# A minibinder against a DUF5659 domain-containing protein

The surface covered by the binder on its target, a DUF5659 domain-containing protein from Blautia, consisted mainly of one face of a helix and a neighbouring loop, where exposed hydrophobic side chains lay among acidic and amide groups.

Target sequence: MQKKFQKAGLIKMNDLKLNKELYKYEDIILVTKVFSHLALIEVEEDNNYWKCRFKNCRYNTEQTELEFENYLIDYINSKGRKNDHL

Starting binder, with 74 residues in three helices: NEEIIKRRFLKNVVKQELLRELVDLVKDGKVSKNKLFSVVQKVLDEKIKKVDIDKSEEKIVKEFKKEVLKELNQ

Folding the sequences together gives this model.
Amino acid sequence: MQKKFQKAGLIKMNDLKLNKELYKYEDIILVTKVFSHLALIEVEEDNNYWKCRFKNCRYNTEQTELEFENYLIDYINSKGRKNDHL
Amino acid sequence: NEEIIKRRFLKNVVKQELLRELVDLVKDGKVSKNKLFSVVQKVLDEKIKKVDIDKSEEKIVKEFKKEVLKELNQ
Repeated sequence: MQKKFQKAGLIKMNDLKLNKELYKYEDIILVTKVFSHLALIEVEEDNNYWKCRFKNCRYNTEQTELEFENYLIDYINSKGRKNDHL
Repeated sequence: NEEIIKRRFLKNVVKQELLRELVDLVKDGKVSKNKLFSVVQKVLDEKIKKVDIDKSEEKIVKEFKKEVLKELNQ
């Protein structure tokens, strides 16, 4: 059991959990490859989540997780607007 | 510019928290996934530049959540 610390020093110690209602496995795997020079990212399936464990991060792990999910969100948004210019 | 960088970081954090807080709307079939993603992006693009970056992230997320819910109800 892991606990999330509040604002005055919040440290996220858990795997990145990506809700299956929002994120598809194929998109996650694509982004793990984009991020391969920044971390080894292992994806495990849970009932409701894709659990992403970040190993060997070149930079701060929490920042890398934030950038990973942001890239994933941006990728999904670009597909939702139809592929105008790739 | 340090403020531009801080707003980009804040925008990313708030976007991710909004999606986590509102995913049940998608799960319950009340909003499509694409609609949720687009409305969250739209509201952030429109309003992030005017946000007081010294407010707590929790308060900022709550304020944006109200705006997103308002937009989803149109």

All structures and binding outcomes were computational estimates, and none was measured. Each trial applied its replacements together to the running best binder, so their individual effects could only be inferred.

## The target loop and the adjoining helix

Trial 1 put isoleucine in place of Val23, histidine in place of Gln41 and glutamine in place of Glu58. Computed binding went down sharply. Val23, on binder helix 1, had rested against target Asn19, Glu21 and Leu22, whereas the other two positions contributed little contact. The variant could not be placed reliably, leaving the cause uncertain.

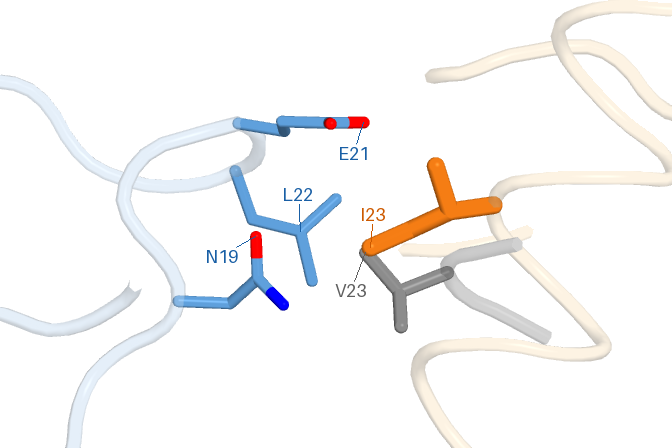
Isoleucine (orange) in place of Val23 (gray), with target Asn19, Glu21 and Leu22 (blue). Here and below, any dashes link polar atoms that lie close in one sampled model; the text counts only contacts that most of the models share.

With arginine in place of Phe9, alanine in place of Leu36 and glutamate in place of Phe37, trial 2 was far inferior by the score. Phe37, on binder helix 2, had bridged the target's loop (Leu22, Tyr23) and helix (Ile73, Ile76, Asn77). No dependable complex emerged, plausibly because a carboxylate is costly to bury in such a hydrophobic patch.

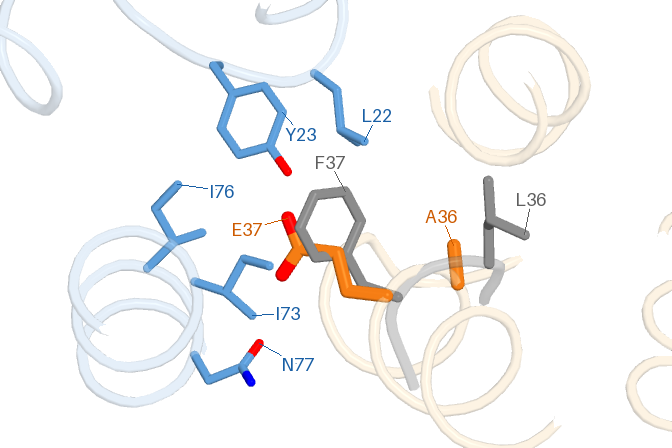
Glutamate in place of Phe37 and alanine in place of Leu36, with target Leu22, Tyr23 and Ile73.

Trial 3 introduced serine in place of Phe9, alanine in place of Val23 and tyrosine in place of Leu36. The modelled interface deteriorated greatly, and its geometry became uncertain. The smaller side chains may have given up Phe9's packing on target Gln63 and Leu66, and Val23's on the loop.

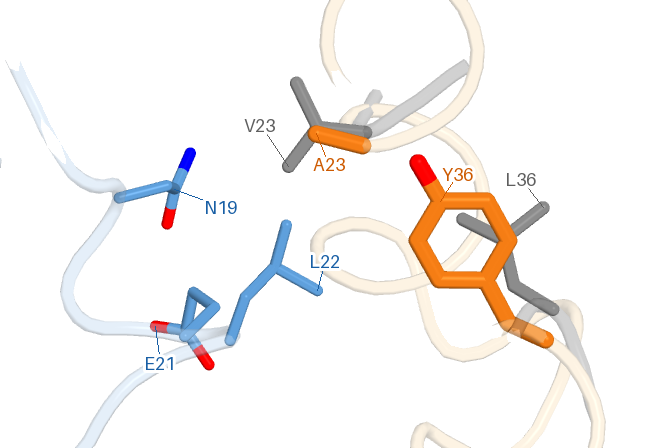
Alanine in place of Val23 and tyrosine in place of Leu36, with target Glu21 and Leu22.

Asparagine in place of Lys33, valine in place of Leu36 and tryptophan in place of Phe37 sent computed binding far down in trial 4. All three original residues had touched target Leu22, with Lys33 hydrogen-bonding to its backbone. That cluster was perhaps disturbed, although no trustworthy arrangement was predicted.

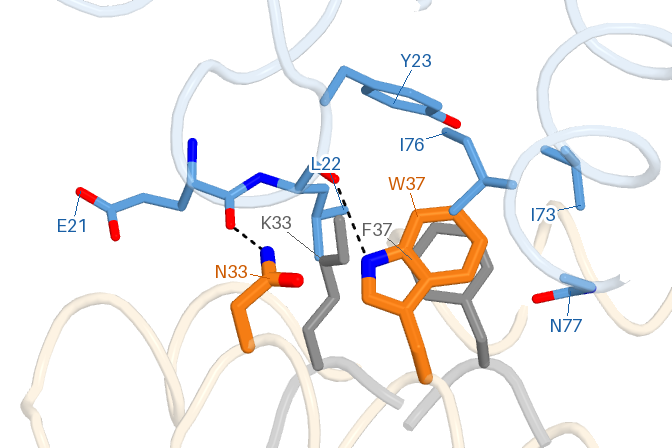
Tryptophan in place of Phe37 and asparagine in place of Lys33, with target Leu22, Tyr23 and Ile76.

## Along the target helix and back to the loop

Trial 5, with threonine in place of Asn12, asparagine in place of Gln16 and phenylalanine in place of Val23, was far inferior by the score. Gln16 had hydrogen-bonded to the backbone of target Leu66 and lain against Glu69. Shorter reach there, or crowding at the loop, might explain why the binder found no clear position.

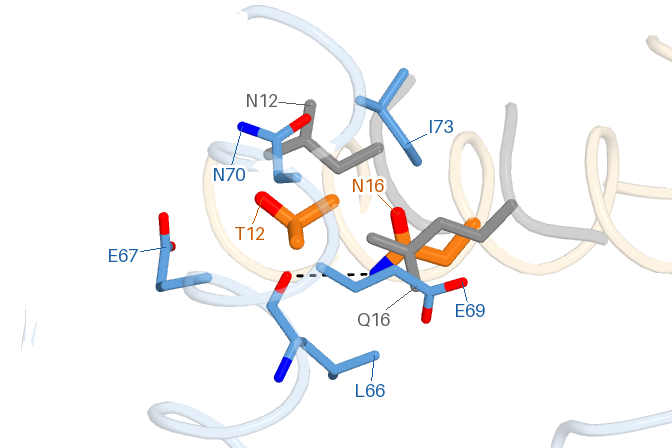
Asparagine in place of Gln16 and threonine in place of Asn12, with target Leu66, Glu69 and Asn70.

Trial 6 put lysine in place of Val13, alanine in place of Val14 and valine in place of Gln41. The modelled interface improved, and all three entered the running best. Val41 packed against target Asn77, which glutamine had only grazed, so a compact side chain may have fitted better. However, Lys13 merely brushed target Leu66, Ala14 made no lasting contact, and binder Lys15 lost its hydrogen bond to target Asn70, so the contacts explained the gain only partly.

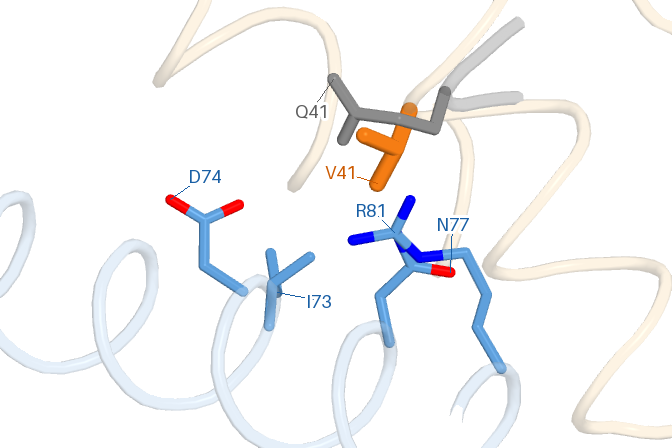
Valine in place of Gln41, with target Asp74 and Asn77.

In trial 7, serine in place of Lys13, arginine in place of Val23 and tyrosine in place of Lys27 drove computed binding steeply down. Val23 and Lys27 had both leaned on target Glu21. Although arginine could in principle pair with that acid, no reliable complex resulted, suggesting that fit mattered more than charge.

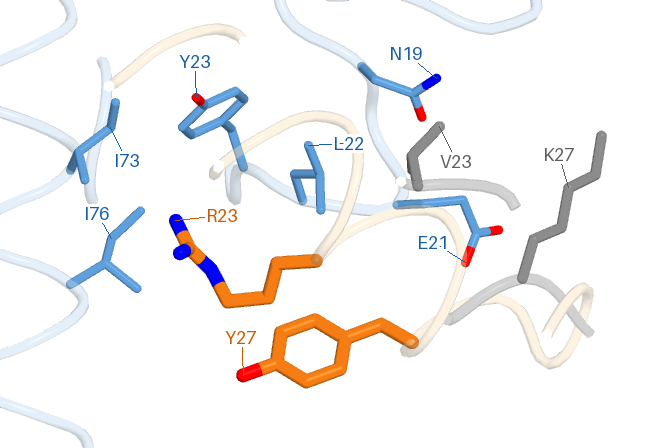
Arginine in place of Val23 and tyrosine in place of Lys27, overlaid on the earlier pose with target Glu21 and Leu22.

## Target Glu69 and the surface around Ile73

Trial 8 combined histidine in place of Gln16, tryptophan in place of Phe37 and phenylalanine in place of Glu57. The modelled interface deteriorated severely. Trp37 retained phenylalanine's partners, but His16 left target Leu66 and Ile73 and hydrogen-bonded to Glu69, which lost its salt bridge with binder Arg20.

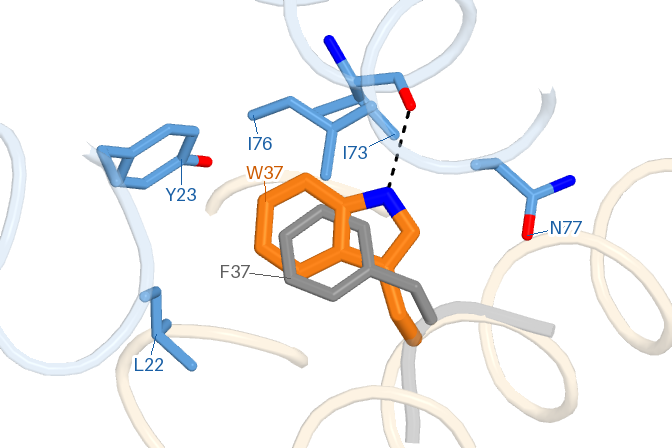
Tryptophan in place of Phe37, with target Leu22, Tyr23, Ile73 and Ile76.

Leucine in place of Gln16, histidine in place of Arg20 and tyrosine in place of Ser38 left computed binding about level in trial 9, and were not kept. Leu16 packed against target Leu66, Glu69 and Ile73, so nonpolar contact may have compensated for glutamine's hydrogen bond. His20 hydrogen-bonded to target Glu69, and Tyr38 added contact with target Arg81.

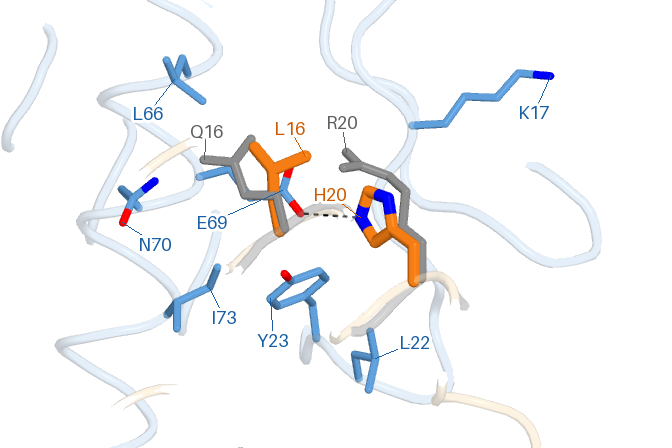
Leucine in place of Gln16 and histidine in place of Arg20, with target Leu66, Glu69 and Ile73.

Trial 10 paired histidine in place of Arg20 with serine in place of Gln16 and aspartate in place of Phe37. It was far inferior by the score. Ser16 hydrogen-bonded to target Glu69 without glutamine's packing, His20 turned to the backbone of target Lys17 and Asn19, and Asp37 scarcely reached the hydrophobic patch. The new polar bonds apparently could not offset the lost packing.

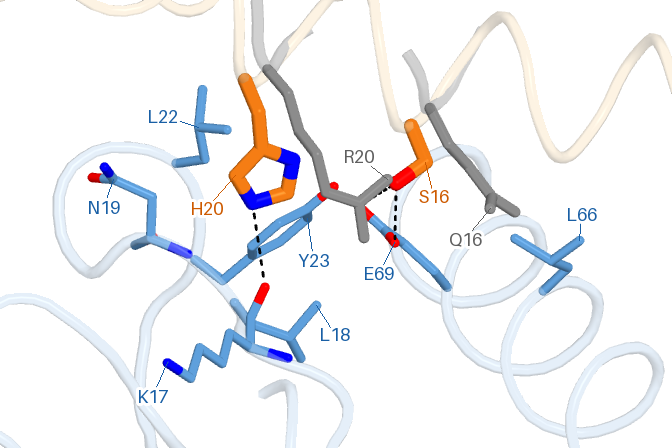
Histidine in place of Arg20 and serine in place of Gln16, with target Lys17, Asn19 and Glu69.

With valine in place of Lys13, asparagine in place of Val41 and leucine in place of Glu71, computed binding went far down in trial 11, and the binder's placement became doubtful. Since the starting binder had accommodated Val13, and Glu71 lacked steady contact, losing Val41's packing on target Asn77 was a plausible cause.

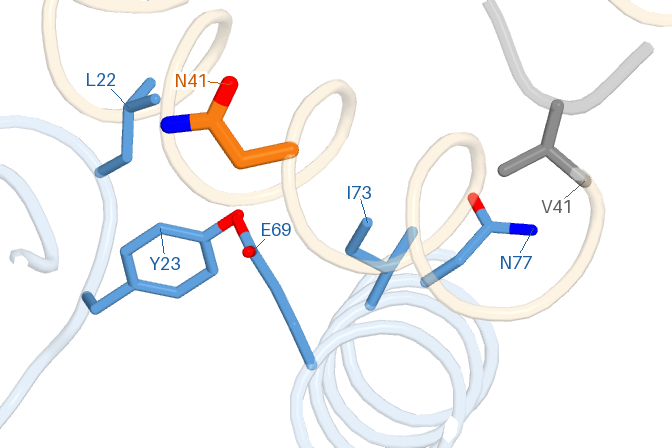
Asparagine in place of Val41, overlaid on the earlier pose with target Ile73 and Asn77.

Trial 12 used lysine in place of Arg8, threonine in place of Asn12 and asparagine in place of Gln16. The modelled interface deteriorated. Thr12 preserved contact with target Leu66 and Asn70, but Lys8 lost the salt bridge to target Glu67, and Asn16 reached only target Glu69. Similar chemistry seemed insufficient when the side chains were shorter.

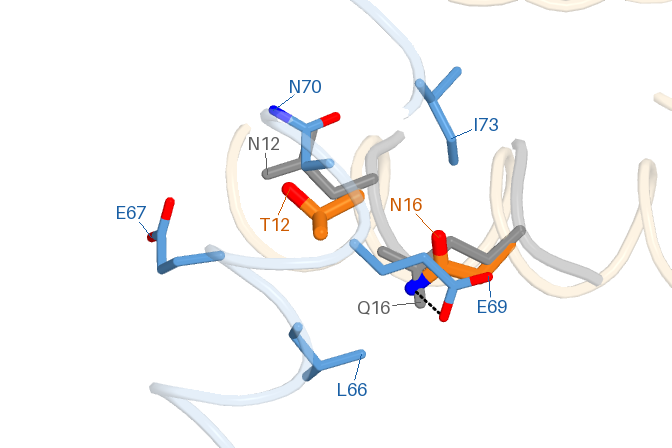
Asparagine in place of Gln16 and threonine in place of Asn12, with target Leu66, Glu67 and Glu69.

Asparagine in place of Gln16, leucine in place of Lys27 and phenylalanine in place of Lys33 made trial 13 greatly inferior by the score. The lysines had lain against target Glu21 and Leu22, so contacts with both loop and helix were altered at once. The prediction was too uncertain to reveal new ones.

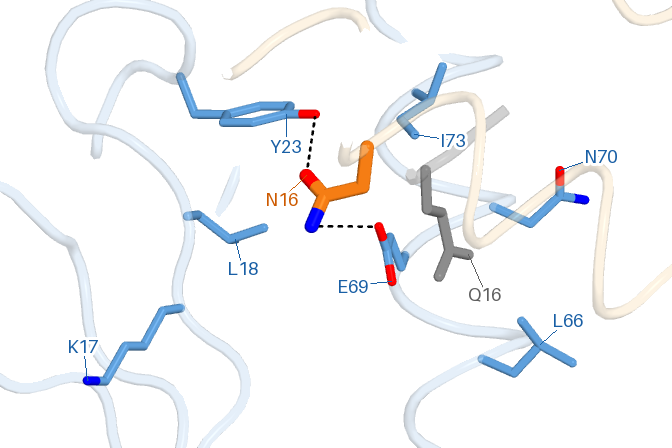
Asparagine in place of Gln16, with target Leu66, Glu69 and Ile73.

Trial 14 put isoleucine in place of Phe9, aspartate in place of Lys33 and leucine in place of Phe37. Computed binding was essentially unchanged, and the running best stood. All three new side chains touched the target only lightly, but binder Lys13, Lys15 and Leu19 gained contacts with target Leu66, Asn70 and Leu22, respectively, perhaps in compensation.

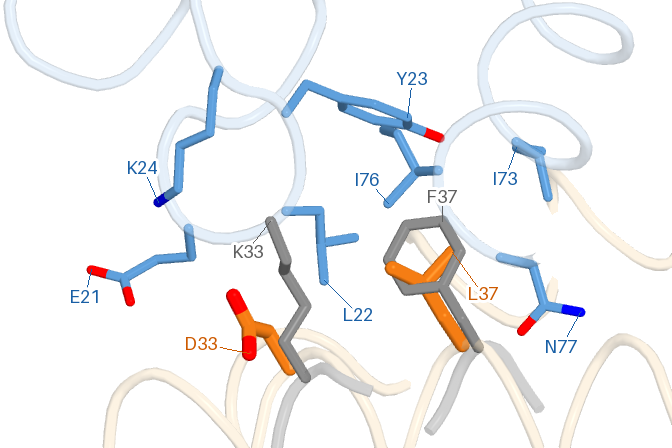
Leucine in place of Phe37 and aspartate in place of Lys33, with target Leu22, Ile73 and Ile76.

With valine in place of Gln16, leucine in place of Val23 and asparagine in place of Lys27, the modelled interface deteriorated sharply in trial 15 and had no well-defined geometry. Valine, short and branched near the backbone, may have been unable to span target Leu66, Glu69 and Ile73 as glutamine had.

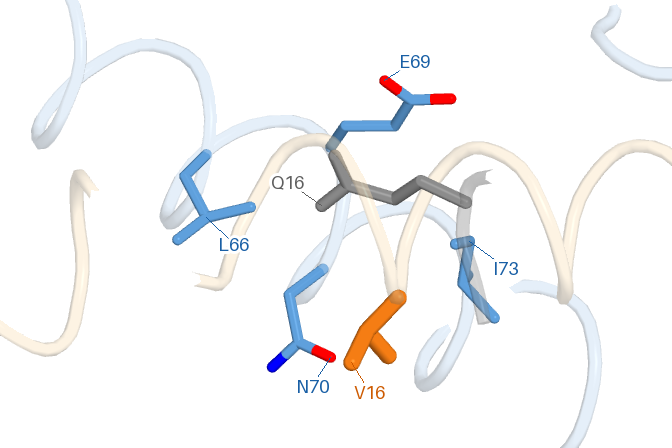
Valine in place of Gln16, overlaid on the earlier pose with target Leu66, Glu69 and Ile73.

## The margins and centre of the interface

Trial 16 introduced alanine in place of Leu44, glutamate in place of Lys62 and serine in place of Asn73. Computed binding went up, and this became the running best. These positions, on binder helices 2 and 3, had no persistent target contact before or after. Elsewhere, binder Lys13 settled on target Leu66, binder Lys15 regained its hydrogen bond to target Asn70, and binder Val23 reached target Asn19. The effect was presumably indirect.

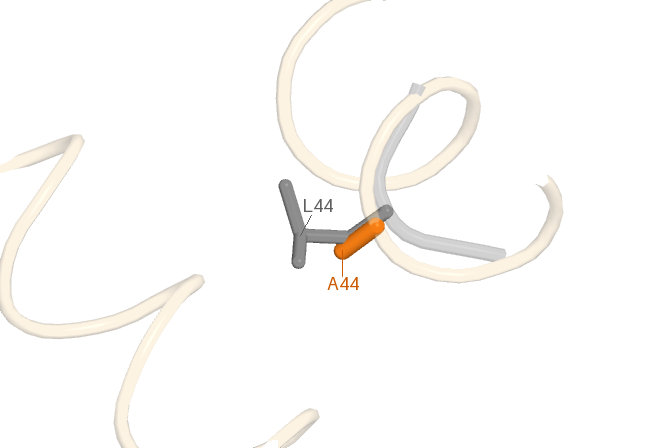
Alanine in place of Leu44, with no target residue near enough to draw.

Trial 17, carrying asparagine in place of Gln16, histidine in place of Leu19 and tyrosine in place of Phe37, was far inferior by the score. Asn16 kept the backbone hydrogen bond to target Leu66, and His19 still met target Ile73. Tyr37 bonded to the backbone of target Leu22 but lost contact with target Tyr23. Added polarity over the hydrophobic patch may have been costly.

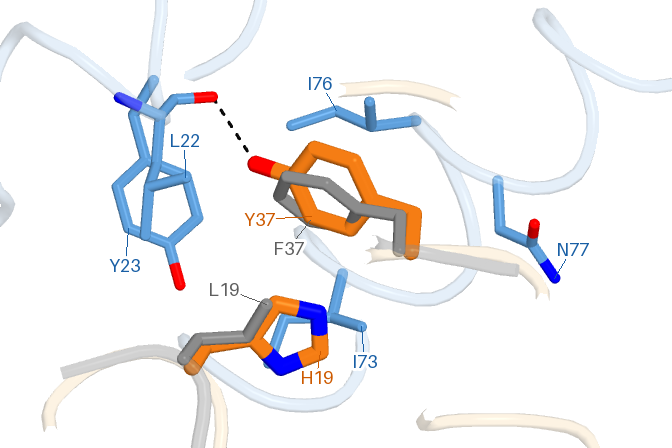
Tyrosine in place of Phe37 and histidine in place of Leu19, with target Leu22, Tyr23 and Ile73.

In trial 18, leucine in place of Lys13, glutamate in place of Asn34 and leucine in place of Glu71 were comparable to the running best by the score, and were not retained. Leu13 and Glu34 only skimmed target Leu66 and Gly80, where their predecessors had packed, while binder Gln16 gained contact with target Ile73.

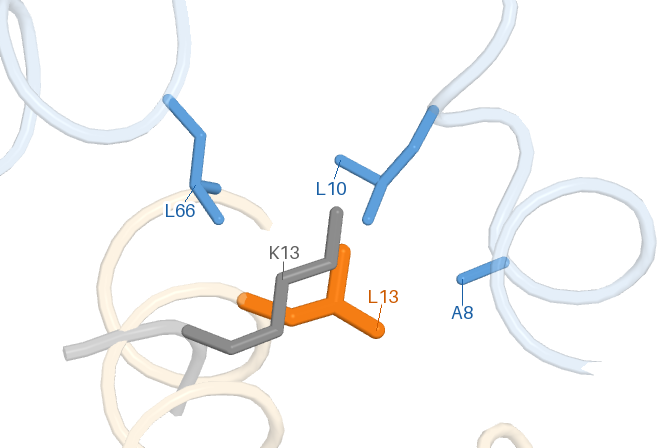
Leucine in place of Lys13, with target Ala8, Leu10 and Leu66.

## The interface as a whole

The best design came from trial 16 and was far superior to the start by the score. It carried Lys13, Ala14 and Val41 from trial 6, together with Ala44, Glu62 and Ser73.

Final binder: NEEIIKRRFLKNKAKQELLRELVDLVKDGKVSKNKLFSVVVKVADEKIKKVDIDKSEEKIVEEFKKEVLKELSQ

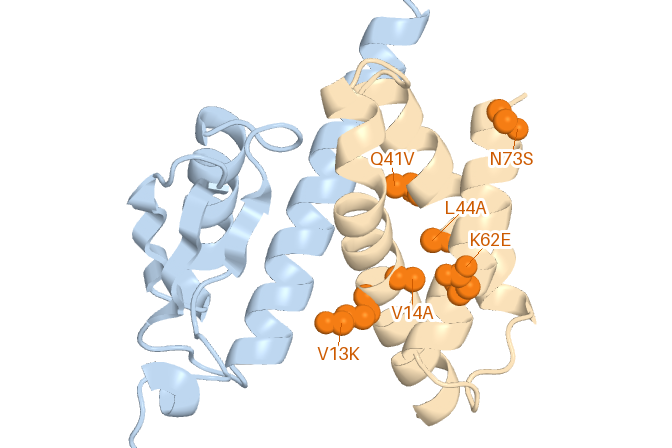
The final complex, with the target pale blue, the binder pale orange and the replaced side chains as orange spheres.

The predictions favoured nonpolar cover for the patch between the target's loop and helix, supplied by binder Leu19 and Phe37 and flanked by compact valines at positions 23 and 41. Along the target helix, they favoured glutamine's reach at binder position 16, with Arg8, Lys15 and Arg20 facing target Glu67, Asp74 and Glu69, respectively. Leucine was tolerated at binder positions 16 and 37 in separate trials. The predictions disfavoured designs with short side chains or histidine at 16, with acids, tyrosine or tryptophan at 37, or with any tested replacement of Val23, although none of these was tried alone.